The binder, an antibody Fv, covers a largely acidic patch of strands and loops on a C-type lysozyme inhibitor domain-containing protein from Salipiger sp. IMCC34102. All structures here are models, and all effects on binding are predicted from them, not measured.

Target: MRFSLIVAVTTAFGTAVSADPSFLLDLDARDVTVSTVDYACGEDERIAVEYVNFDTNMLALMPVDGVPRVFVNVLSGSGARYVSGPYEWWSKGDGATLTDLTKDEAAVECTAVDR

Starting binder, numbered sequentially along each chain: VH: EVQLQESGPSLVKPSQTLSLTCSVTGDTKKSASYSWIRKFPGNKLEYMGYIKKDGYTAYHPSLKSRISITRDTSKNQYYLQLNSVTTEDTATYYCASRLNMVWGAGTTVTVSS VL: DIVLTQSPATLSVTPGDSVSLSCRASQSVFTNLHWYQQKSHESPRLLIKYATERLSGIPSRFSGSGSGTDFTLSINSVETEDFGMYFCQQLYLYPDTFGGGTKLEIK

Folding the sequences together gives this model.
């Protein structure tokens, strides 16, 4: 399973390849569920969110400001709540919100499209 | 709906700074981000960067060391500054409303000694 | 960066012909793809947003289809005002990128 060797360009600082993480997940060998939901968010923006589930892991993959991010599911009293750094993605039914938890701003409201 | 118009010099010497203004009129009350895009001779388009309503900017990685996008919200104007230009910066420069994808008329800038 | 490959580079047609222009992305952009028309000495004009949504005022002979990596702009019964350049743009991942364009010209 371990062929995920990250080869770093060696500088003047020493030995060649930097160490790989000691914990690797081979998604090809697991029962992975992927579903994609296209959301209309705010004013005339679209966010495509990939929900990736395997074993006990529940992830939401999406761009924020064009930068790809991995959101990890966390406990929620209602709907599904995912976090990535300062951001929270919360979904329930066809509705969802994206919030920057470091800012005192309204969440971006999203609605699923393409059913 | 909005209208956009670029203004600035049509000729800039190498190593100088290119400065352009985008003037925005019409229905500007909607939340908006504005972009700068250029078209090189030969019809290649390059997205240079944008500025959001909250002041956040993002720049094309190849330009990040010499580009600045700013705004004056009281004048509804958006500015492009590109430092240390070379003849490879010769292009038609457009501003655009990213949310509505409305483009200005464009302004052609030649970089030549 | 996501590379957009447009084909063919040039399409020579007679008015009344129906044509399809292709845009292929190097990775999925889902539906985050726009189509533009640019005539000589004019600014680009947005025709289709988000792969399939024709803008108000764009003639119904223009339509967009596709998702993921393969996109098509169709023009049913080309008119003389349709000749010019056509570009696709992805806006899924930064930096936004454009295709190299397809020139639609009179045969």
């Amino acid at each position: 399973m371990r062929f995920s060797l990250i080869v770093a360009v060696t500088t003047a600082f020493g030995t060649a390849v930097s160490a790989d993480p000691s914990f690797l997940l081979d998604l090809d060998a697991r029962d992975v569920t992927v579903s994609t939901v296209d959301y209309a968010c705010g004013e005339d923006e679209r966010i495509a969110v990939e929900y990736v589930n395997f074993d006990t892991n529940m992830l939401a993959l999406m761009p924020v400001d064009g930068v790809p991010r991995v959101f990890v599911n966390v406990l929620s009293g209602s709907g599904a709540r995912y976090v990535s750094g300062p951001y929270e993605w919360w979904s329930k039914g066809d509705g969802a919100t994206l919030t920057d938890l470091t800012k005192d701003e309204a969440a971006v409201e999203c609605t699923a499209v393409d059913r | 709906e909005v209208q956009l118009q670029e203004s600035g010099p049509s000729l800039v010497k190498p190593s100088q700074t290119l400065s352009l203004t985008c003037s925005v009129t019409g229905d500007t009350k909607k939340s908006a981000s504005y972009s700068w895009i250029r078209k090189f001779p030969g019809n290649k388009l390059e997205y240079m960067g944008y500025i959001k309503k909250d002041g956040y900017t993002a720049y094309h990685p190849s330009l990040k060391s010499r580009i600045s996008i700013t705004r004056d919200t009281s004048k509804n104007q958006y500015y492009l500054q590109l430092n240390s230009v070379t003849t490879e910066d010769t292009a038609t420069y457009y501003c655009a409303s990213r949310l509505n994808m409305v483009w200005g008329a464009g302004t052609t800038v030649t970089v030549s000694s | 960066d996501i590379v957009l490959t447009q084909s063919p580079a040039t399409l020579s047609v007679t008015p009344g012909d129906s044509v399809s222009l292709s845009c292929r992305a190097s990775q999925s952009v889902f539906t985050n793809l726009h189509w533009y028309q640019q005539k000589s000495h004019e600014s680009p004009r947005l025709l289709i947003k988000y792969a399939t949504e024709r803008l108000s005022g764009i003639p119904s002979r223009f339509s967009g289809s596709g998702s993921g990596t393969d996109f098509t702009l169709s023009i049913n019964s080309v008119e003389t005002e349709d000749f010019g350049m056509y570009f696709c743009q992805q806006l899924y991942l930064y930096p936004d990128t454009f295709g190299g364009g397809t020139k639609l010209e009179i045969k």

## Design 1

Q: Light-chain F30 rests against target T36, A48 and E50, and light-chain T31 hydrogen-bonds to target D38. Is light-chain F30H/T31Y predicted to hold the target more firmly than the starting design?

A: Yes, more firmly, and both swaps are kept. H30 hydrogen-bonds to target E50, which phenylalanine cannot do. Y31 leaves D38 for target R115, which also pairs with light-chain E53. Either swap could explain the gain.

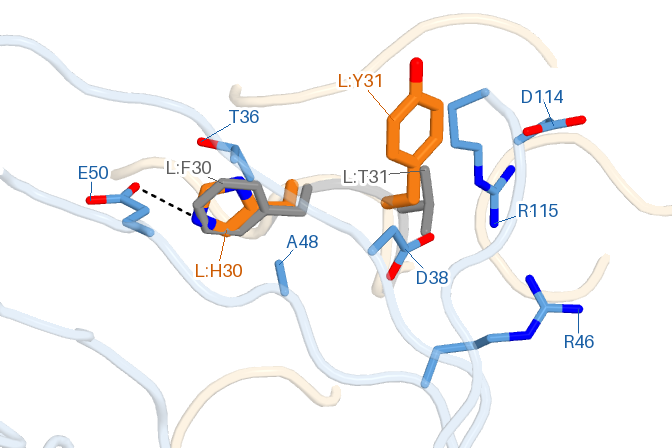
Light-chain F30H/T31Y near target D38, E50 and R115, with old side chains gray, new ones orange and target residues blue. These views use one predicted model apiece and draw its polar contacts as dashes; a bond that most other predictions lack is treated as absent in the text.

## Design 2

Q: Heavy-chain R98 pairs with target E45. Light-chain Y31 touches target R115, and light-chain Y50 lies against target R46, hydrogen-bonding to the D44 and R46 backbone. How does heavy-chain R98A with light-chain Y31H/Y50M compare with the best design so far in predicted affinity?

A: It falls far short. The model cannot place the binder reliably, so the cause is uncertain.

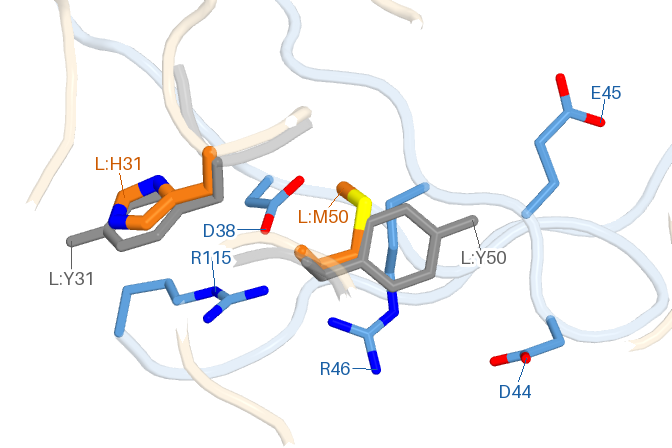
Light-chain Y31H/Y50M, laid onto the earlier design's pose, near target D44, R46 and R115.

## Design 3

Q: Heavy-chain D54 pairs with target K103 near E105, light-chain Y50 holds target D44 and R46, and light-chain Y92 touches target P63. Does heavy-chain D54S with light-chain Y50L/Y92F improve the modelled fit?

A: No, predicted binding worsens greatly, again without a dependable placement. Losing Y50 is the common thread with design 2.

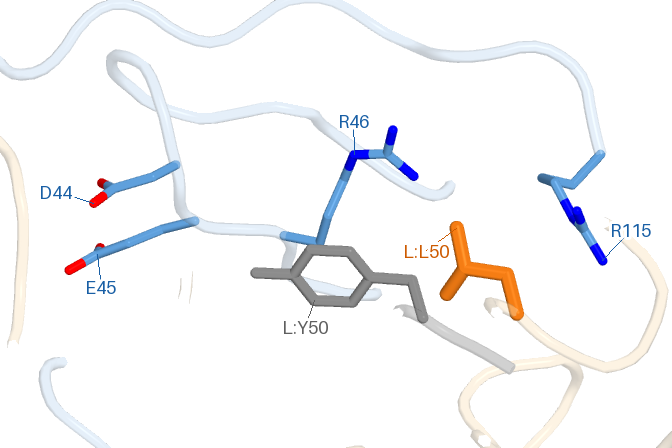
Light-chain Y50L near target D44, E45 and R46.

## Design 4

Q: Heavy-chain L99 touches target E45, light-chain T52 hydrogen-bonds to target R115, and light-chain Y94 meets target G66 backbone to backbone. Does heavy-chain L99R with light-chain T52D/Y94A do anything to predicted binding?

A: Yes, it strengthens it, and all three swaps carry forward. R99 forms a salt bridge with E45, and D52 with R115, so charge matching probably helps. A94 keeps the G66 bond, which needs no ring.

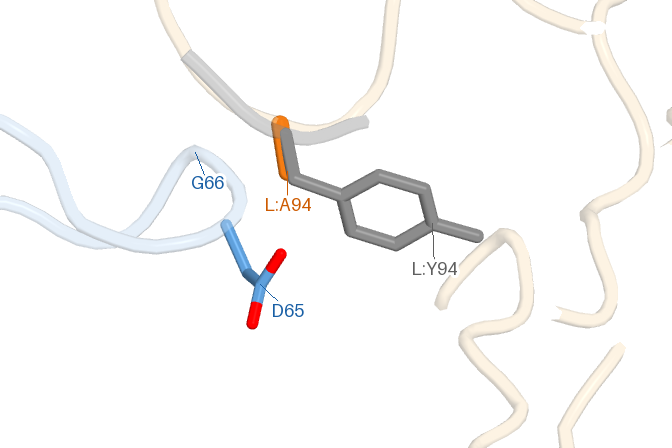
Light-chain Y94A beside target D65 and G66.

## Design 5

Q: Heavy-chain Y50 grazes target D65, and heavy-chain D54 pairs with target K103. Light-chain N32 and Y50 hydrogen-bond to the backbone of target R46 and D44, respectively. Is heavy-chain Y50S/D54N with light-chain N32S/Y50I expected to bind less well than the best design so far?

A: Yes, far less well, with no trustworthy arrangement to inspect. Suspicion of losing light-chain Y50 grows, though other swaps accompany it.

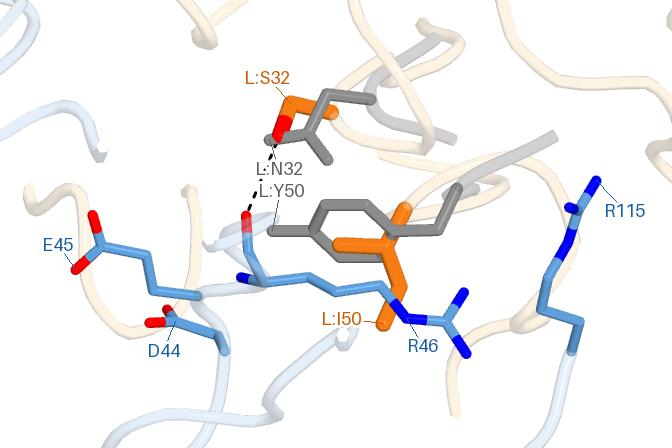
Light-chain N32S/Y50I near target D44, E45 and R46.

## Design 6

Q: Heavy-chain T28 and light-chain D96 make no lasting contact, heavy-chain Y50 skims target D65, and light-chain N32 bonds to target R46's backbone. Is heavy-chain T28S/Y50R with light-chain N32Q/D96Y a predicted help, a hindrance or neither?

A: A help, and this becomes the best design so far. R50 bridges target E45 and D65, the longer Q32 hydrogen-bonds to target D38, and Y96 rests on target G66, bonding to its backbone. S28 makes no steady contact. Adding a positive charge and removing a negative one plausibly suits this acidic surface.

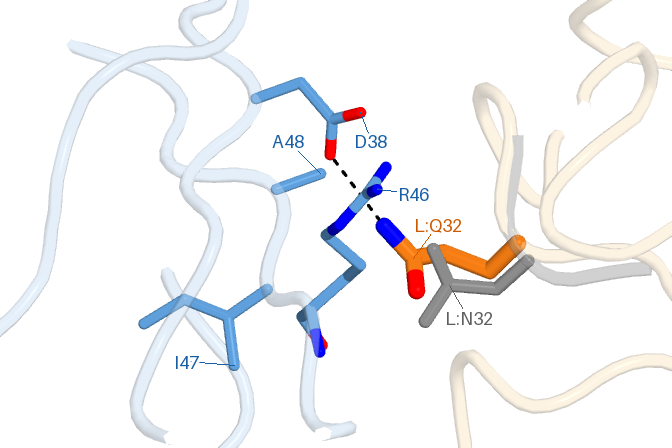
Light-chain N32Q near target D38, R46 and A48.

## Design 7

Q: Heavy-chain R50 bridges target E45 and D65, and light-chain Y31 touches target R115. Does heavy-chain R50E with light-chain Y31L tighten the predicted grip?

A: No, it loosens it greatly. E50 on the heavy chain finds no partner, probably repelled by the acids that arginine attracted. L31 shifts to target D38.

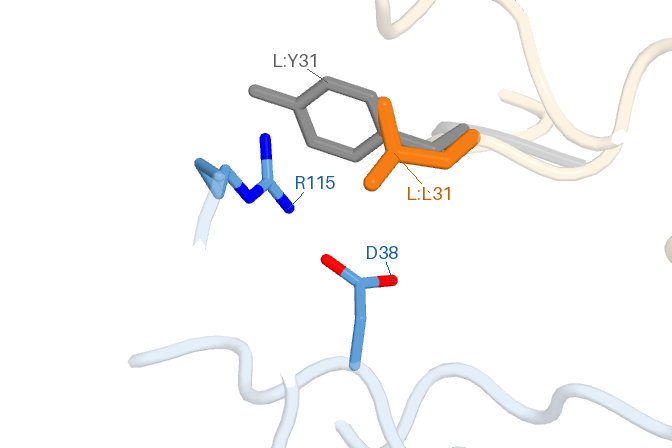
Light-chain Y31L with target D38 and R115.

## Design 8

Q: Heavy-chain D54 sits near the like-charged target E105, while light-chain A94 and Y96 bond to target G66's backbone. How does heavy-chain D54N with light-chain A94T/Y96I compare in computed affinity?

A: It falls short of the best design so far. N54 removes the charge conflict and T94 adds a bond to target D65's backbone, but I96 loses G66, which may outweigh both.

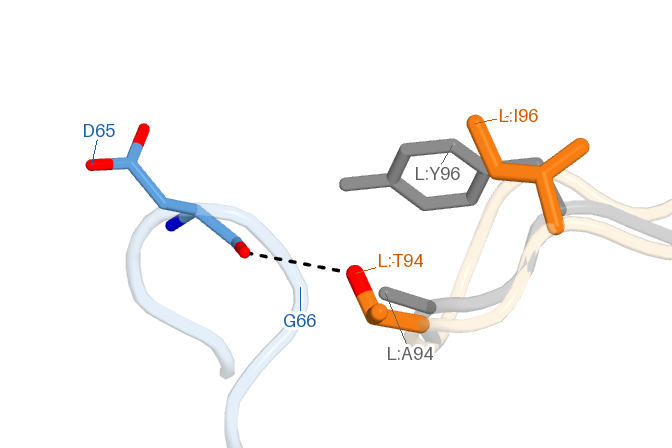
Light-chain A94T/Y96I beside target D65 and G66.

## Design 9

Q: Heavy-chain R98 now pairs with target D44, and light-chain Y96 holds target G66. Does heavy-chain R98N with light-chain Y96S improve modelled complementarity?

A: No, predicted binding worsens. Neither shorter side chain keeps a steady contact, and heavy-chain R99 also loses target E45. Reach and charge may both matter.

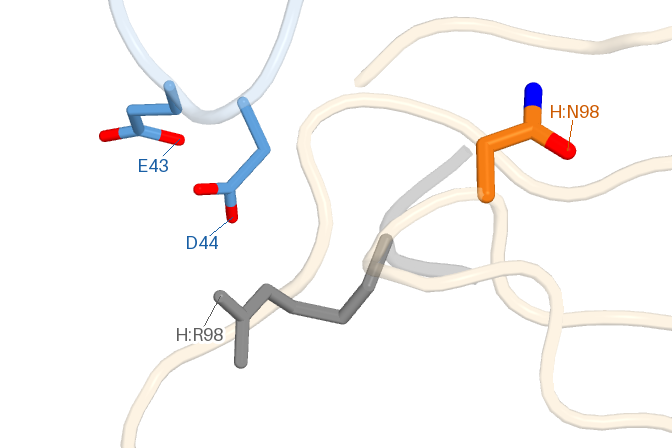
Heavy-chain R98N near target E43 and D44.

## Design 10

Q: Heavy-chain R50 and R99 pair with target E45, R50 also with D65. Light-chain Q32 bonds to target D38, and light-chain L55 has no regular partner. Does heavy-chain R50Y/R99S with light-chain Q32N/L55M change predicted binding at all?

A: Yes, it weakens it. Heavy-chain Y50 bonds only to D65's backbone, S99 and N32 merely brush the target, and M55 finds no partner. Heavy-chain R98 moves from target D44 to E45, apparently without making up for the missing arginines.

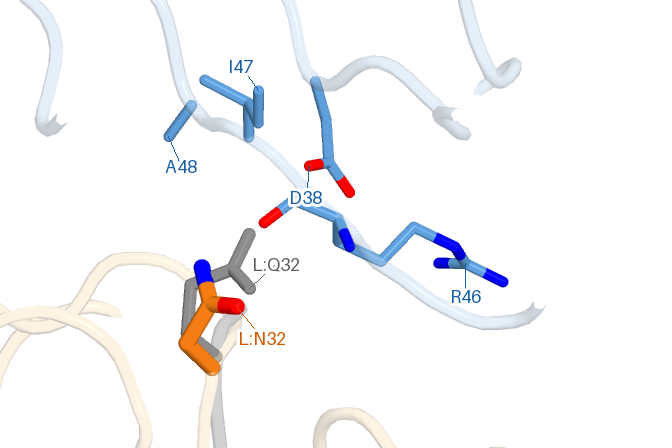
Light-chain Q32N near target D38, R46 and A48.

## Design 11

Q: Heavy-chain D54 lies near target E105, and light-chain Q32 bonds to target D38 while touching R46. Is heavy-chain D54I with light-chain Q32L expected to bind less well than the best design so far?

A: No, about as well, though it is not carried forward. L32 packs against target R46 and I47, I54 grazes E105, and heavy-chain Y56 moves to target K103 and E105. The D38 bond is either dispensable or offset by these changes.

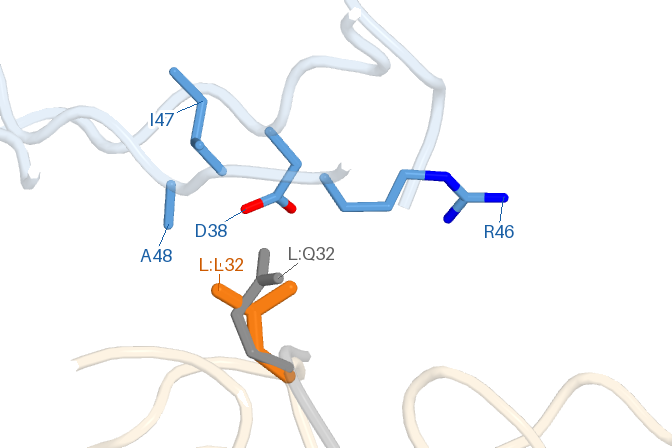
Light-chain Q32L near target D38, R46 and I47.

## Design 12

Q: Heavy-chain D54 neighbors target E105, while light-chain Y31 and Y96 touch target R115 and G66, respectively. What is the predicted verdict on heavy-chain D54T with light-chain Y31F/Y96T?

A: A hindrance. F31 still touches R115, but T54 and T96 make no lasting contact. Losing the hold on G66 is a plausible cause.

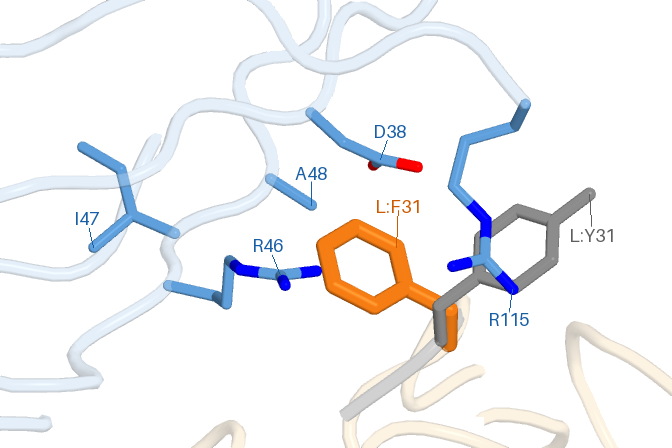
Light-chain Y31F near target D38, R46 and R115.

## Design 13

Q: Heavy-chain Y56 touches target D65. Light-chain Y50 hydrogen-bonds to the backbone of target D44 and R46, and light-chain Y96 to that of G66. Is heavy-chain Y56K with light-chain Y50F/Y96F predicted to bind more firmly?

A: No, less firmly. Both phenylalanines keep their packing but lose the hydrogen bonds, suggesting that the hydroxyls matter. K56 also brings a like charge near target K103, so the blame may be shared.

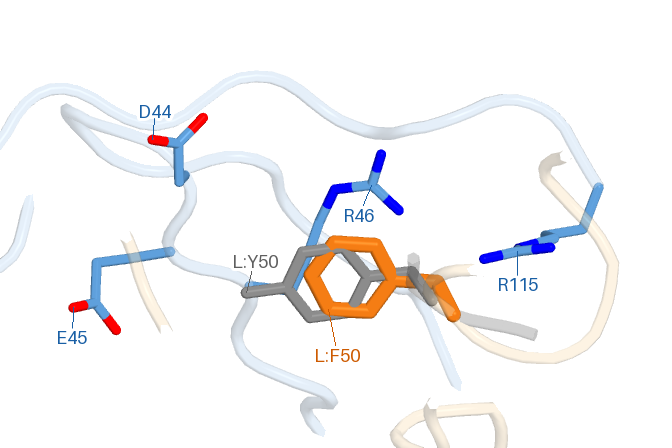
Light-chain Y50F near target D44, R46 and R115.

## Design 14

Q: Light-chain Q32 holds target D38 and R46, light-chain Y92 touches target P63, and light-chain A94 meets target G66. How does light-chain Q32N/Y92F/A94F compare with the best design so far in predicted affinity?

A: It falls far short. F92 and F94 keep the old contacts, while N32 only grazes R46. Heavy-chain R50 and R98 lose salt bridges to target E45 and D44, hinting at a wider shift. The local contacts hardly explain so large a drop.

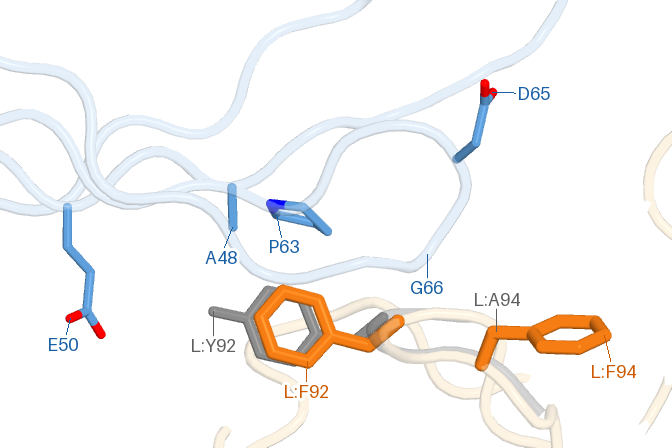
Light-chain Y92F/A94F near target P63, D65 and G66.

## Design 15

Q: Heavy-chain R50 and R99 engage target D44, E45 and D65 between them. Light-chain Y31 touches target R115, and light-chain L93 touches target P63 and P68. Does heavy-chain R50S/R99D with light-chain Y31V/L93Y improve the computed fit?

A: No, predicted binding worsens sharply. S50 and D99 lose their salt bridges, and D99 puts an acid beside D44, the likeliest causes. V31 keeps R115, while Y93 retains only P68.

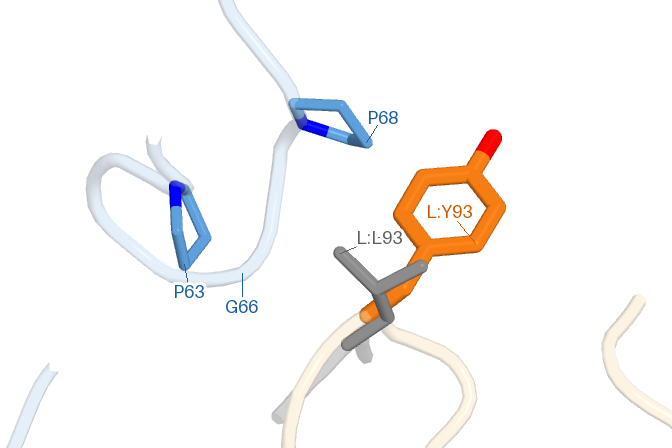
Light-chain L93Y near target P63, G66 and P68.

## Design 16

Q: Heavy-chain K52 pairs with target D65, and heavy-chain D54 sits near target E105. Does heavy-chain K52N/D54R affect predicted binding?

A: Yes, it weakens it. R54 pairs with E105 but approaches the positive target K103, trading one charge conflict for another. N52 gives up the D65 salt bridge, probably a further cost.

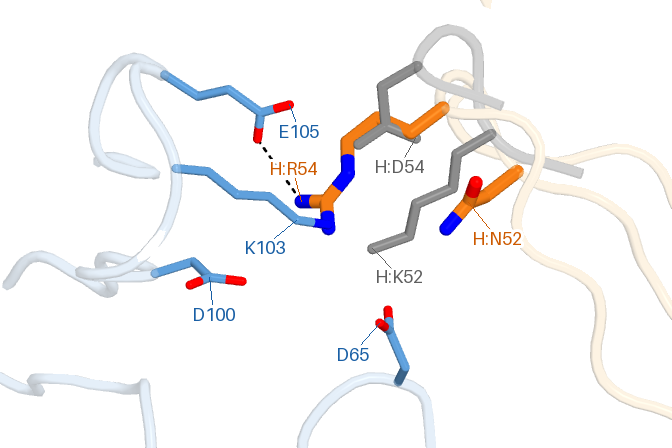
Heavy-chain K52N/D54R near target D65, K103 and E105.

## Design 17

Q: Heavy-chain D54 neighbors target E105, heavy-chain Y56 touches target D65, heavy-chain R99 pairs with target E45, and light-chain Y96 bonds to target G66. Is heavy-chain D54Y/Y56N/R99D with light-chain Y96F expected to bind less well than the best design so far?

A: Yes, far less well. Y54 packs against E105, but N56 only brushes D65 and F96 loses its hydrogen bond. As in design 15, D99 faces acidic residues, a likely source of repulsion.

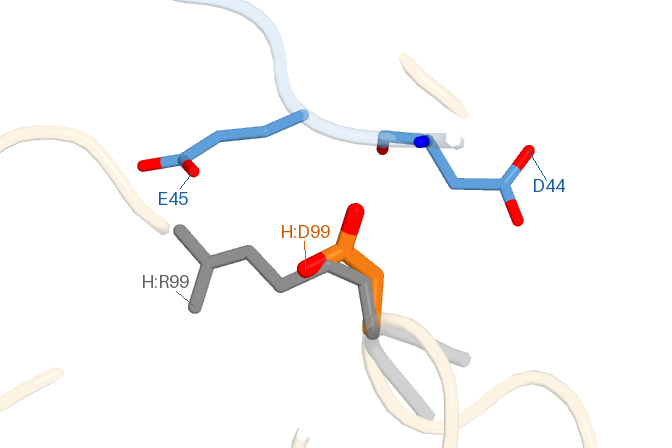
Heavy-chain R99D near target D44 and E45.

## What the predictions favor

Design 6 is the best overall, with a confidently modelled interface and far better predicted binding than the start. It carries heavy-chain T28S/Y50R/L99R and light-chain F30H/T31Y/N32Q/T52D/Y94A/D96Y.

Final binder: VH: EVQLQESGPSLVKPSQTLSLTCSVTGDSKKSASYSWIRKFPGNKLEYMGRIKKDGYTAYHPSLKSRISITRDTSKNQYYLQLNSVTTEDTATYYCASRRNMVWGAGTTVTVSS VL: DIVLTQSPATLSVTPGDSVSLSCRASQSVHYQLHWYQQKSHESPRLLIKYADERLSGIPSRFSGSGSGTDFTLSINSVETEDFGMYFCQQLYLAPYTFGGGTKLEIK

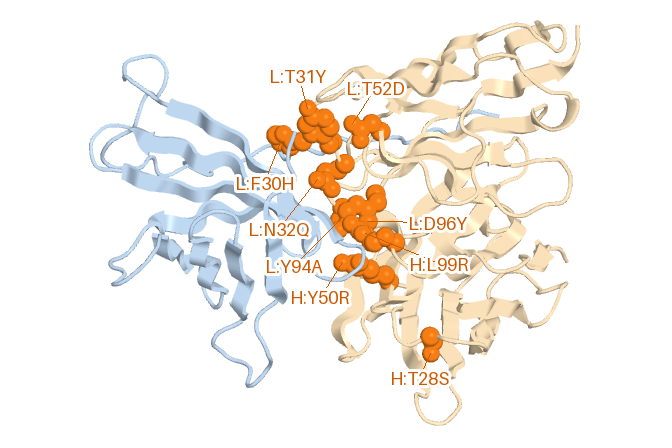
The final complex, with the target pale blue, the binder pale orange and side chains that differ from the start as orange spheres.

Swaps always came in groups, so each position's role is an inference. The predictions favor long, positive side chains at heavy-chain 50, 52, 98 and 99, facing target D44, E45 and D65. They favor acids at light-chain 52 and 53, facing target R115 and R46.

Tyrosine suits light-chain 50 and 96, where it both packs and hydrogen-bonds to the target backbone around D44, R46 and G66. Light-chain 32 seems to need enough bulk to rest on target R46, from glutamine or perhaps leucine, while alanine suffices for the backbone bond at light-chain 94. Light-chain H30, Y31, Y92 and L93 supply further packing. Heavy-chain 54, between opposite target charges, shows no clear preference.

The changes to avoid, by these predictions, are acids at heavy-chain 50 or 99, short neutral replacements for the positive residues, and the loss of tyrosine at light-chain 50 or 96.